This document concerns a zinc finger FPG/IleRS-type domain-containing protein from Suillineae, a group of fungi; the sequence shown may be one domain of it.

Target: MANLLKMRSIVLSLLEKARCDKHLKNSLEAEIDIILPNDISTQPYFLQLIEREETFLKTLFIVSDANITAKGSLGTRSFAWSYISTMTIPDTDSDSELAICVRPSSLSKCPRCWTHTREEERNLCGRCEGIIRRAD

The binder is a 67-residue helical miniprotein, and the first "current lead" is this sequence.

Starting binder: SSPFMKEMIEVAIQVLDDLFKMKPGKSKEIKKLRKEFKKVLANVDTDPNAYDKLIVLMPKMWDIIMN

Structure prediction before any mutation:
Amino acid sequence: MANLLKMRSIVLSLLEKARCDKHLKNSLEAEIDIILPNDISTQPYFLQLIEREETFLKTLFIVSDANITAKGSLGTRSFAWSYISTMTIPDTDSDSELAICVRPSSLSKCPRCWTHTREEERNLCGRCEGIIRRAD
Amino acid sequence: SSPFMKEMIEVAIQVLDDLFKMKPGKSKEIKKLRKEFKKVLANVDTDPNAYDKLIVLMPKMWDIIMN
């Protein structure tokens, strides 16, 4: 079974649940956390490969951001809503699981690209600001 | 590495198919990018540069989302 396809299926089902519960209308309003167990000494190989391209995970899910973090690194943040599920870590000899959390984006909507990647005090997200600057 | 790259391309095509529904004004760009992913897939087992080509194509999908 394909590891990225399984992960995408789980994320899409969590996004659909959030949509059905009326917490979001557009998947770009969401952000994803992939939470690795603390007993993993190295990051799973398939995640190491996809970290080389920073837009891959968020593009895969059509969300505004996607994060890979260790369980012990979690802060005390709470969200207005969240949905969580687990997935067995592929290509390991153990029953180790990663958690997948879907929650609101922490940043504001950029009026140019509509992703939620704008700092509150800025007019546009950093990428859109760069595009406008280069055109000048 | 070939099985993972095939999975990446399969996922990318599924995302492009979703974007086709979400972004009807971008249908030409989506179809073109879909063809580019298919070209990489056709040679994925033999092209030593397949991964680099895939990494070049991935940000173009994000550009469709942002524009």

The site on the target is mostly helical. Greasy residues (Leu4, Leu5, Phe56, Leu60) lie among charged ones (Arg8, Arg52, Glu53, Lys58), with loop residues such as Ile62 alongside. The binder meets it with helix 1 and helix 3. No laboratory measurements lie behind what follows: structures and binding effects alike are computed predictions. Each variant is compared with the current lead, the best design so far.

## Variant 1: positions 51, 58, 66, 67

Q: In the lead, binder Tyr51 hydrogen-bonds to the backbone of target Leu49 and packs against Arg52. Met58 covers Phe56, Met66 touches Cys113 and Arg127, and Asn67 just reaches Arg112. What do Tyr51→Asp, Met58→Asn, Met66→Trp and Asn67→Gln do together?

A: The variant underperforms the lead in silico by a wide margin, so the lead stays. Asp51 and Gln67 hold no steady contact; Asn58 still meets Phe56, and Trp66 meets Leu28 and Cys113. Polar Asn probably suits Phe56 less well than Met, but four substitutions share the blame.

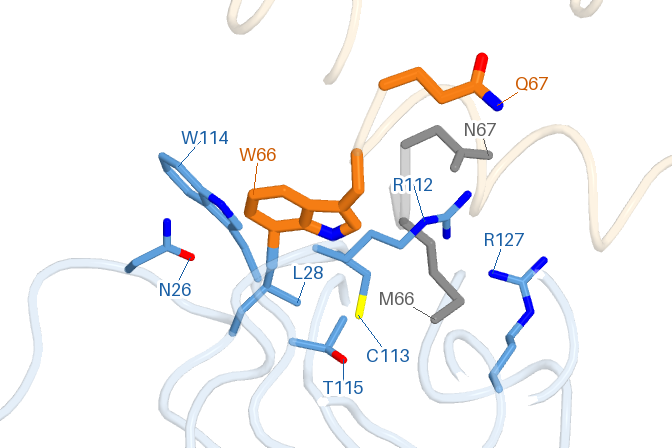
Met66→Trp and Asn67→Gln near target residues Leu28, Arg112, Cys113 and Arg127, with the old side chain gray, the new one orange and the target blue. Only one of the repeated predictions is pictured each time, with dashes for its possible hydrogen bonds; the description keeps to bonds found in a majority of the models.

## Variant 2: position 62

Q: Binder Trp62, on helix 3, spreads over target Thr55, Lys58, Thr59 and Thr115. How much is lost with Trp62→Ala?

A: Almost nothing: computed binding is about level, and the lead is kept. Ala62 only grazes Thr59. The contacts don't explain why so large a loss of surface costs so little; perhaps the ring was contributing little.

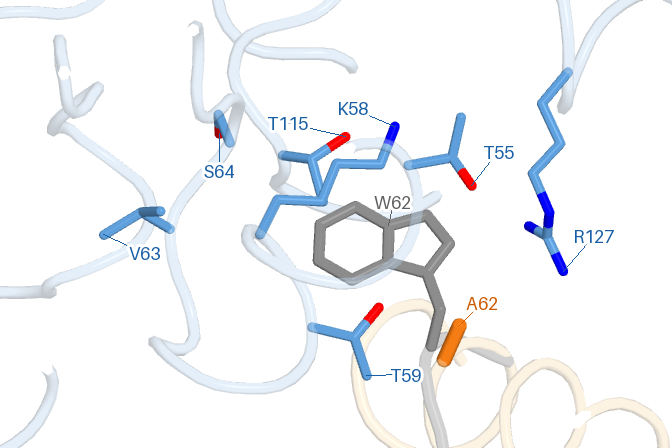
Trp62→Ala beside target residues Thr55, Lys58, Thr59 and Thr115.

## Variant 3: positions 7, 58, 66, 67

Q: Binder Glu7 packs among target Ala2, Asn3, Leu4 and Leu5, and its side chain hydrogen-bonds to the backbone of the last three. Met58, Met66 and Asn67 sit as before. What follows from Glu7→Met, Met58→Gly, Met66→Phe and Asn67→Thr?

A: Computed binding goes down sharply, and the lead is unchanged. The model gives no trustworthy placement, so new contacts cannot be read. Met cannot replace Glu7's hydrogen bonds, a plausible factor that this mixed set does not isolate.

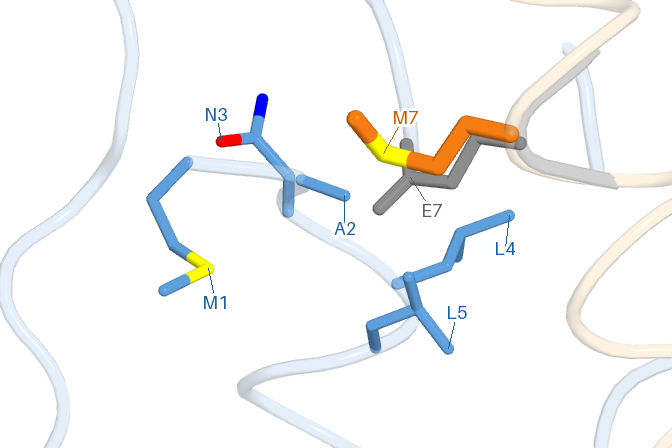
Glu7→Met, laid onto the earlier design's pose, near target residues Ala2, Asn3, Leu4 and Leu5.

## Variant 4: positions 7, 8, 18, 59

Q: Glu7 keeps its role. Binder Met8 rests on target Phe56, Asp18 forms a salt bridge with Arg8, and Pro59 touches Glu53. What do Glu7→Leu, Met8→Leu, Asp18→Asn and Pro59→Ser bring?

A: A far weaker prediction, and no change of lead. Again the binding pose is too uncertain to interpret. The set removes two negative charges, one of them facing Arg8, which may matter, though no single substitution can be singled out.

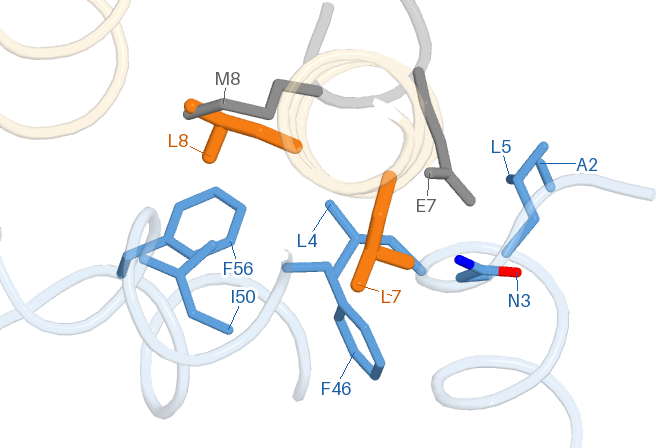
Glu7→Leu and Met8→Leu, laid onto the earlier design's pose, near target residues Asn3, Leu4, Leu5 and Phe56.

## Variant 5: position 55

Q: Binder Ile55, on helix 3, packs against target Glu53. What does Ile55→Thr change?

A: This variant outperforms the lead in silico and becomes the current lead. Thr55 now packs on Phe56, while binder Tyr51 hydrogen-bonds to Glu53 instead of the Leu49 backbone. A smaller, more polar side chain probably sits more easily beside charged Glu53 than Ile does.

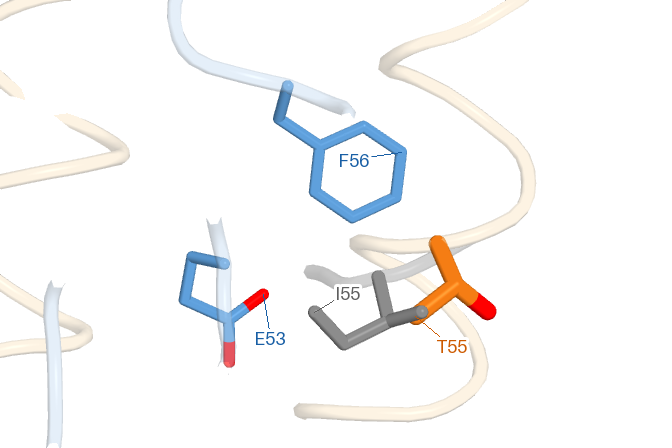
Ile55→Thr beside target residues Glu53 and Phe56.

## Variant 6: position 12

Q: Binder Ala12, on helix 1, lightly touches target Leu60. Would a larger greasy residue, Ala12→Ile, use the space better?

A: Computed binding goes down a long way, and the lead stands. Ile12 does pack on Phe56, but Thr55 loses its own contact there and Tyr51 no longer packs on Glu53. The added bulk likely disturbs neighbouring contacts.

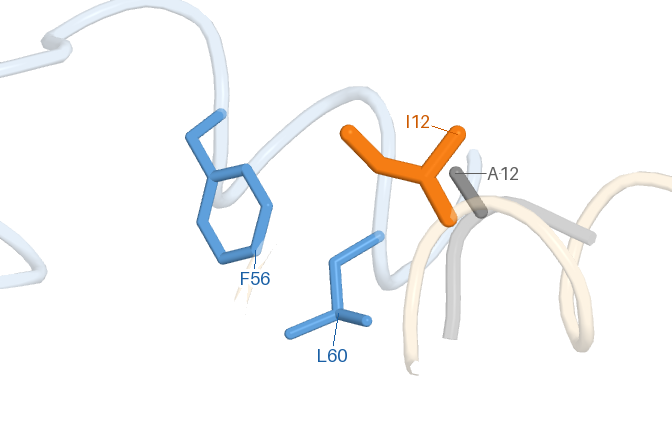
Ala12→Ile near target residues Phe56 and Leu60.

## Variant 7: position 58

Q: In the current lead, binder Met58 packs on target Phe56, Thr59 and Leu60. Does an aromatic ring, Met58→Phe, do the job as well?

A: No; it underperforms in silico, plainly but not drastically, and is not carried forward. Phe58 keeps all three contacts, yet Tyr51's hydrogen bond to Glu53 and Met8's packing there disappear. A stiffer ring may fit less readily than flexible Met.

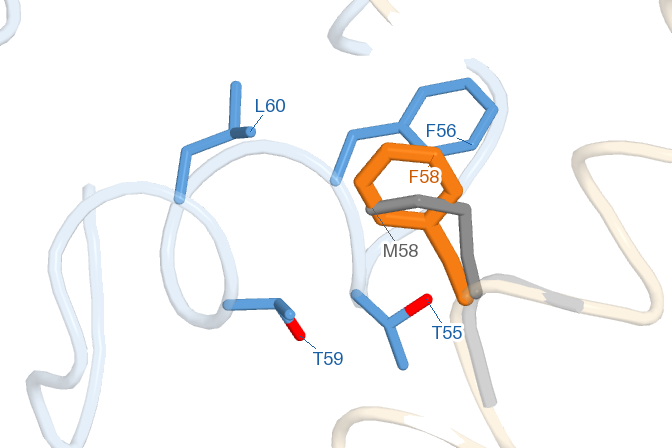
Met58→Phe near target residues Phe56, Thr59 and Leu60.

## Variant 8: position 67

Q: Binder Asn67, at the chain's end, scarcely meets target Arg112. What does Asn67→Arg add?

A: Computed binding goes up, and this variant takes over as the current lead. Arg67 packs on Cys113 and Trp114, and its backbone hydrogen-bonds to that of Cys113. The longer side chain probably helps by covering more of the target.

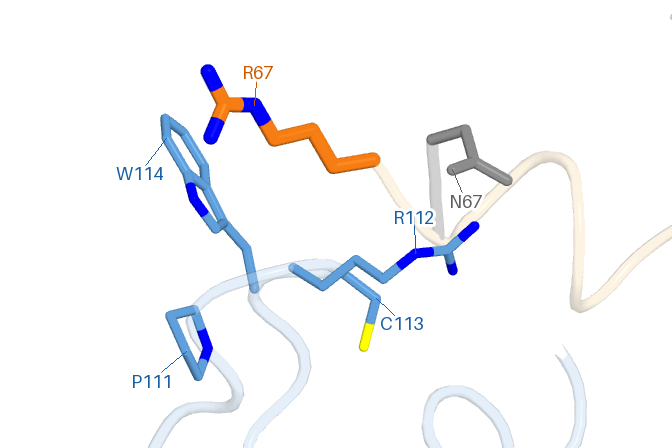
Asn67→Arg near target residues Arg112, Cys113 and Trp114.

## Variant 9: positions 10, 22, 51, 54

Q: Binder Glu10 has no steady contact, Met22 grazes target Ile62, and Leu54 grazes Phe56. Tyr51 packs on Arg52 and Glu53 and hydrogen-bonds to Glu53. What do Glu10→Leu, Met22→Val, Tyr51→Leu and Leu54→Phe do?

A: They leave the variant far behind the lead, which stays. Phe54 gains packing on Phe56, but Leu51 keeps only Arg52, and Leu10 and Val22 hold nothing steady. Leu cannot hydrogen-bond to Glu53, one possible cause among four substitutions.

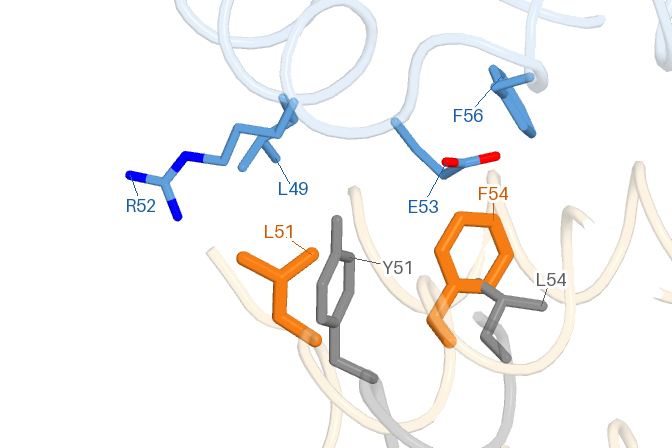
Tyr51→Leu and Leu54→Phe near target residues Arg52, Glu53 and Phe56.

## Variant 10: positions 14, 51, 62, 67

Q: Binder Gln14 lightly touches target Leu5 and Arg8; Trp62 packs on Lys58, Thr59 and Thr115. Tyr51 and Arg67 make the contacts already described. What is the net effect of Gln14→Met, Tyr51→Arg, Trp62→Arg and Arg67→Asn?

A: The variant roughly ties with the lead, which is retained. Met14 packs on Leu5. Arg51 gains a salt bridge with Glu53 but sits near like-charged Arg52; Arg62 hydrogen-bonds to the backbone of Lys58, Val63 and Ser64, yet lies close to positive Lys58. Asn67 only grazes Arg127. Gains and losses may cancel.

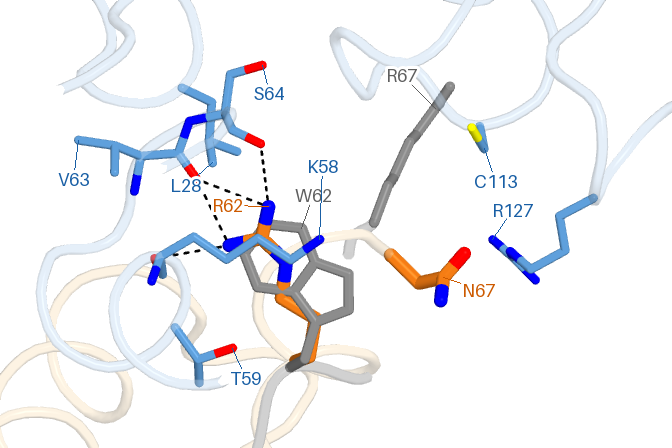
Trp62→Arg and Arg67→Asn near target residues Lys58, Thr59, Val63, Ser64 and Cys113.

## Variant 11: position 11

Q: Binder Val11, on helix 1, packs against target Leu4, Leu5 and Leu60. Can Val11→Tyr take its place?

A: The variant underperforms in silico by a large margin, and the lead remains. No dependable pose emerges. Tyr is much larger and carries a polar hydroxyl, probably a poor match for this greasy, close-packed spot.

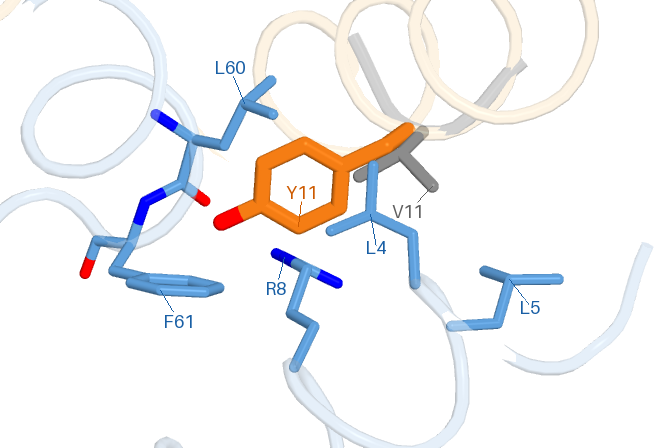
Val11→Tyr, laid onto the earlier design's pose, near target residues Leu4, Leu5 and Leu60.

## Variant 12: positions 14, 15, 51, 67

Q: Binder Val15 packs on target Arg8, Leu60 and Ile62; Gln14, Tyr51 and Arg67 are as in the lead. What happens with Gln14→Leu, Val15→Ser, Tyr51→Arg and Arg67→Asn?

A: Computed binding goes up, making this the new current lead. Ser15 hydrogen-bonds to Arg8 and to the backbone of Leu60, still packing on Ile62. Leu14 packs on Arg8, Arg51 pairs with Glu53, and Asn67 loses most of its contact. Ser15's polar contacts may help, but the gain belongs to the set.

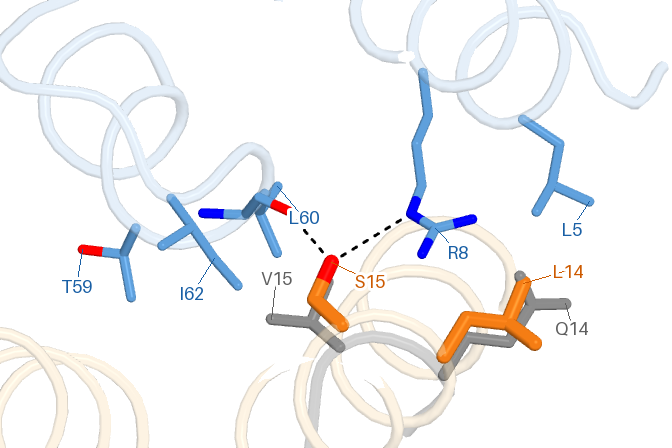
Gln14→Leu and Val15→Ser near target residues Arg8, Leu60 and Ile62.

## Variant 13: positions 11, 55, 61, 62

Q: Val11 now also packs on target Arg8. Binder Thr55 meets Phe56, Met61 meets Thr59, and Trp62 meets Lys58 and Thr59. What do Val11→Ile, Thr55→Ser, Met61→Leu and Trp62→Arg change?

A: Very little: the variant stays level with the lead and is not adopted. Ile11, Ser55 and Leu61 keep their predecessors' contacts, and Arg62 again hydrogen-bonds to the backbone of Lys58, Val63 and Ser64. Three of the swaps are chemically mild, which probably explains the tie.

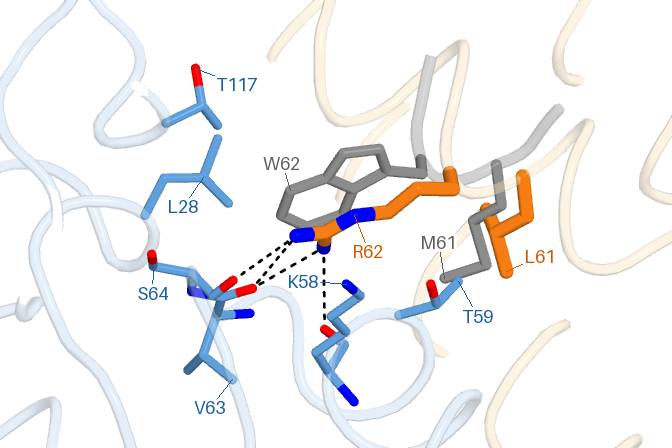
Met61→Leu and Trp62→Arg near target residues Lys58, Thr59, Val63 and Ser64.

## Variant 14: positions 7, 11, 22, 62

Q: Glu7, Val11 and Trp62 keep their contacts, and binder Met22 packs on target Ile62. What do Glu7→Tyr, Val11→Thr, Met22→Arg and Trp62→Ser do?

A: Computed binding falls steeply, and the lead is kept. The pose cannot be trusted. Placing charged Arg22 against greasy Ile62 and losing Glu7's acid group are both likely costs, but they cannot be separated here.

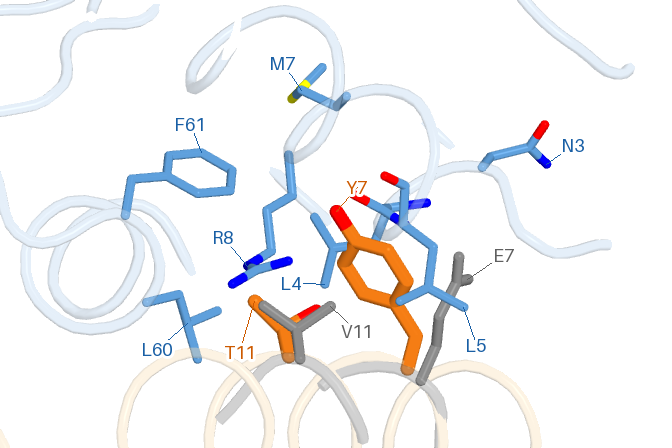
Glu7→Tyr and Val11→Thr, laid onto the earlier design's pose, near target residues Asn3, Leu4, Leu5 and Leu60.

## Variant 15: positions 4, 11, 61, 66

Q: Binder Phe4 packs on target Leu4, Phe46, Leu49, Ile50 and Glu53, while Met66 touches Thr115. Val11 and Met61 are unchanged. What follows from Phe4→Leu, Val11→Asp, Met61→Ser and Met66→Gln?

A: The variant falls far short of the lead, which stays, and its pose is unclear. The set trims greasy surface and puts a negative charge at position 11 among leucines, a probable but unisolated cause.

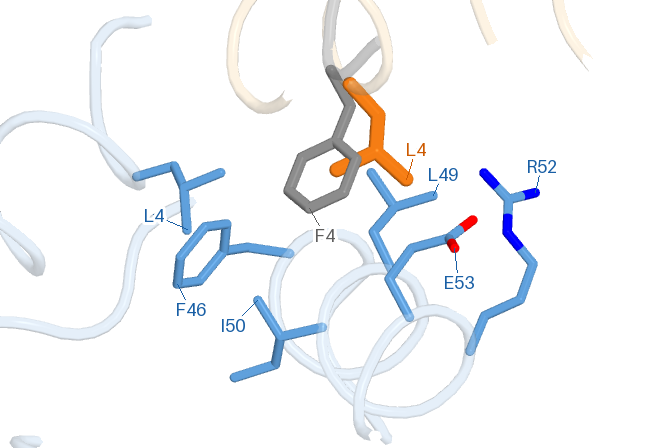
Phe4→Leu, laid onto the earlier design's pose, near target residues Leu4, Phe46, Leu49 and Ile50.

## Variant 16: positions 3, 7, 12, 22

Q: Binder Pro3 has no steady contact and Ala12 grazes target Leu60; Glu7 and Met22 sit as before. What is the effect of Pro3→Leu, Glu7→His, Ala12→Ile and Met22→Trp?

A: It underperforms in silico by a wide margin, leaving the lead in place. His7 reaches only Met1, hydrogen-bonding to its backbone; Ile12 packs on Leu60, Trp22 grazes Ile62, and Leu3 touches nothing steadily. Losing Glu7's contacts with Asn3, Leu4 and Leu5 is a likely contributor.

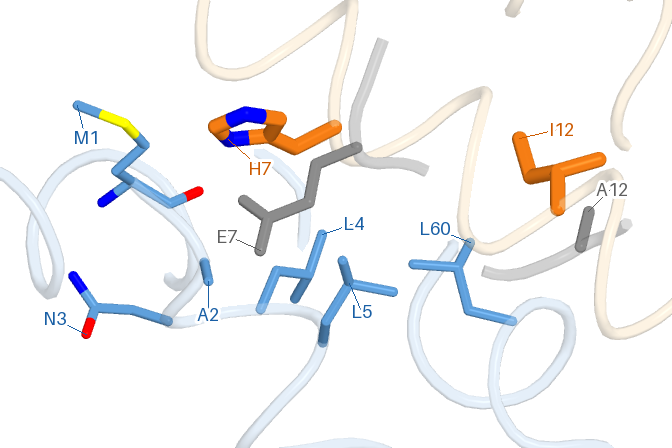
Glu7→His and Ala12→Ile near target residues Met1, Asn3, Leu4, Leu5 and Leu60.

## The best design and what the target wants

The overall best is variant 12, predicted to bind far better than the starting design. It differs from the start by Gln14→Leu, Val15→Ser, Tyr51→Arg and Ile55→Thr; position 67 is Asn again.

Best binder: SSPFMKEMIEVAILSLDDLFKMKPGKSKEIKKLRKEFKKVLANVDTDPNARDKLTVLMPKMWDIIMN

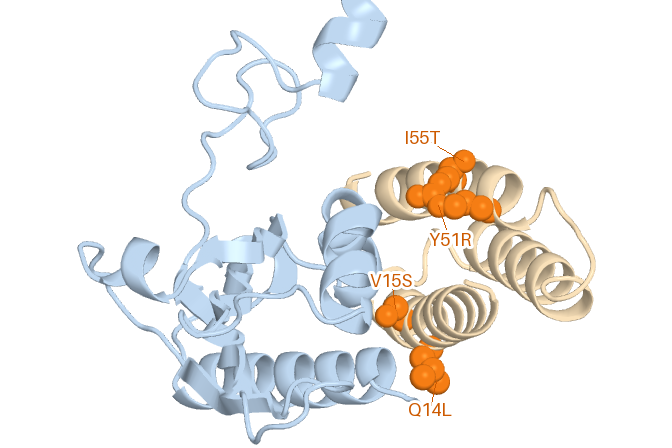
The whole complex, with the target pale blue, the binder pale orange and the side chains that differ from the start shown as orange spheres.

The predictions favor a helix 1 that joins greasy packing to a few well-placed polar groups. Position 7 appears to want Glu, for the backbone of target Asn3, Leu4 and Leu5; every replacement comes with a steep drop, though never tested alone. Position 11 wants a compact greasy residue: Val works, Ile is tolerated within a set, and Tyr alone fares badly. Position 12 should stay small, since Ile alone is costly. Phe4 and Asp18, facing a greasy patch and Arg8 respectively, look worth keeping, on evidence from mixed sets only.

On helix 3, flexible, greasy Met suits position 58 better than Phe, and Thr suits position 55 better than Ile. Leu14, Ser15 and Arg51 arrive together, so their separate worth is unknown. Position 62 is forgiving: Ala alone changes little, and Arg appears in two sets that tie. Position 67 is unsettled, because Arg helps alone yet Asn returns in the best design. Above all, avoid bulk at position 12, and be wary of charge or extra size among the target's leucines at position 11.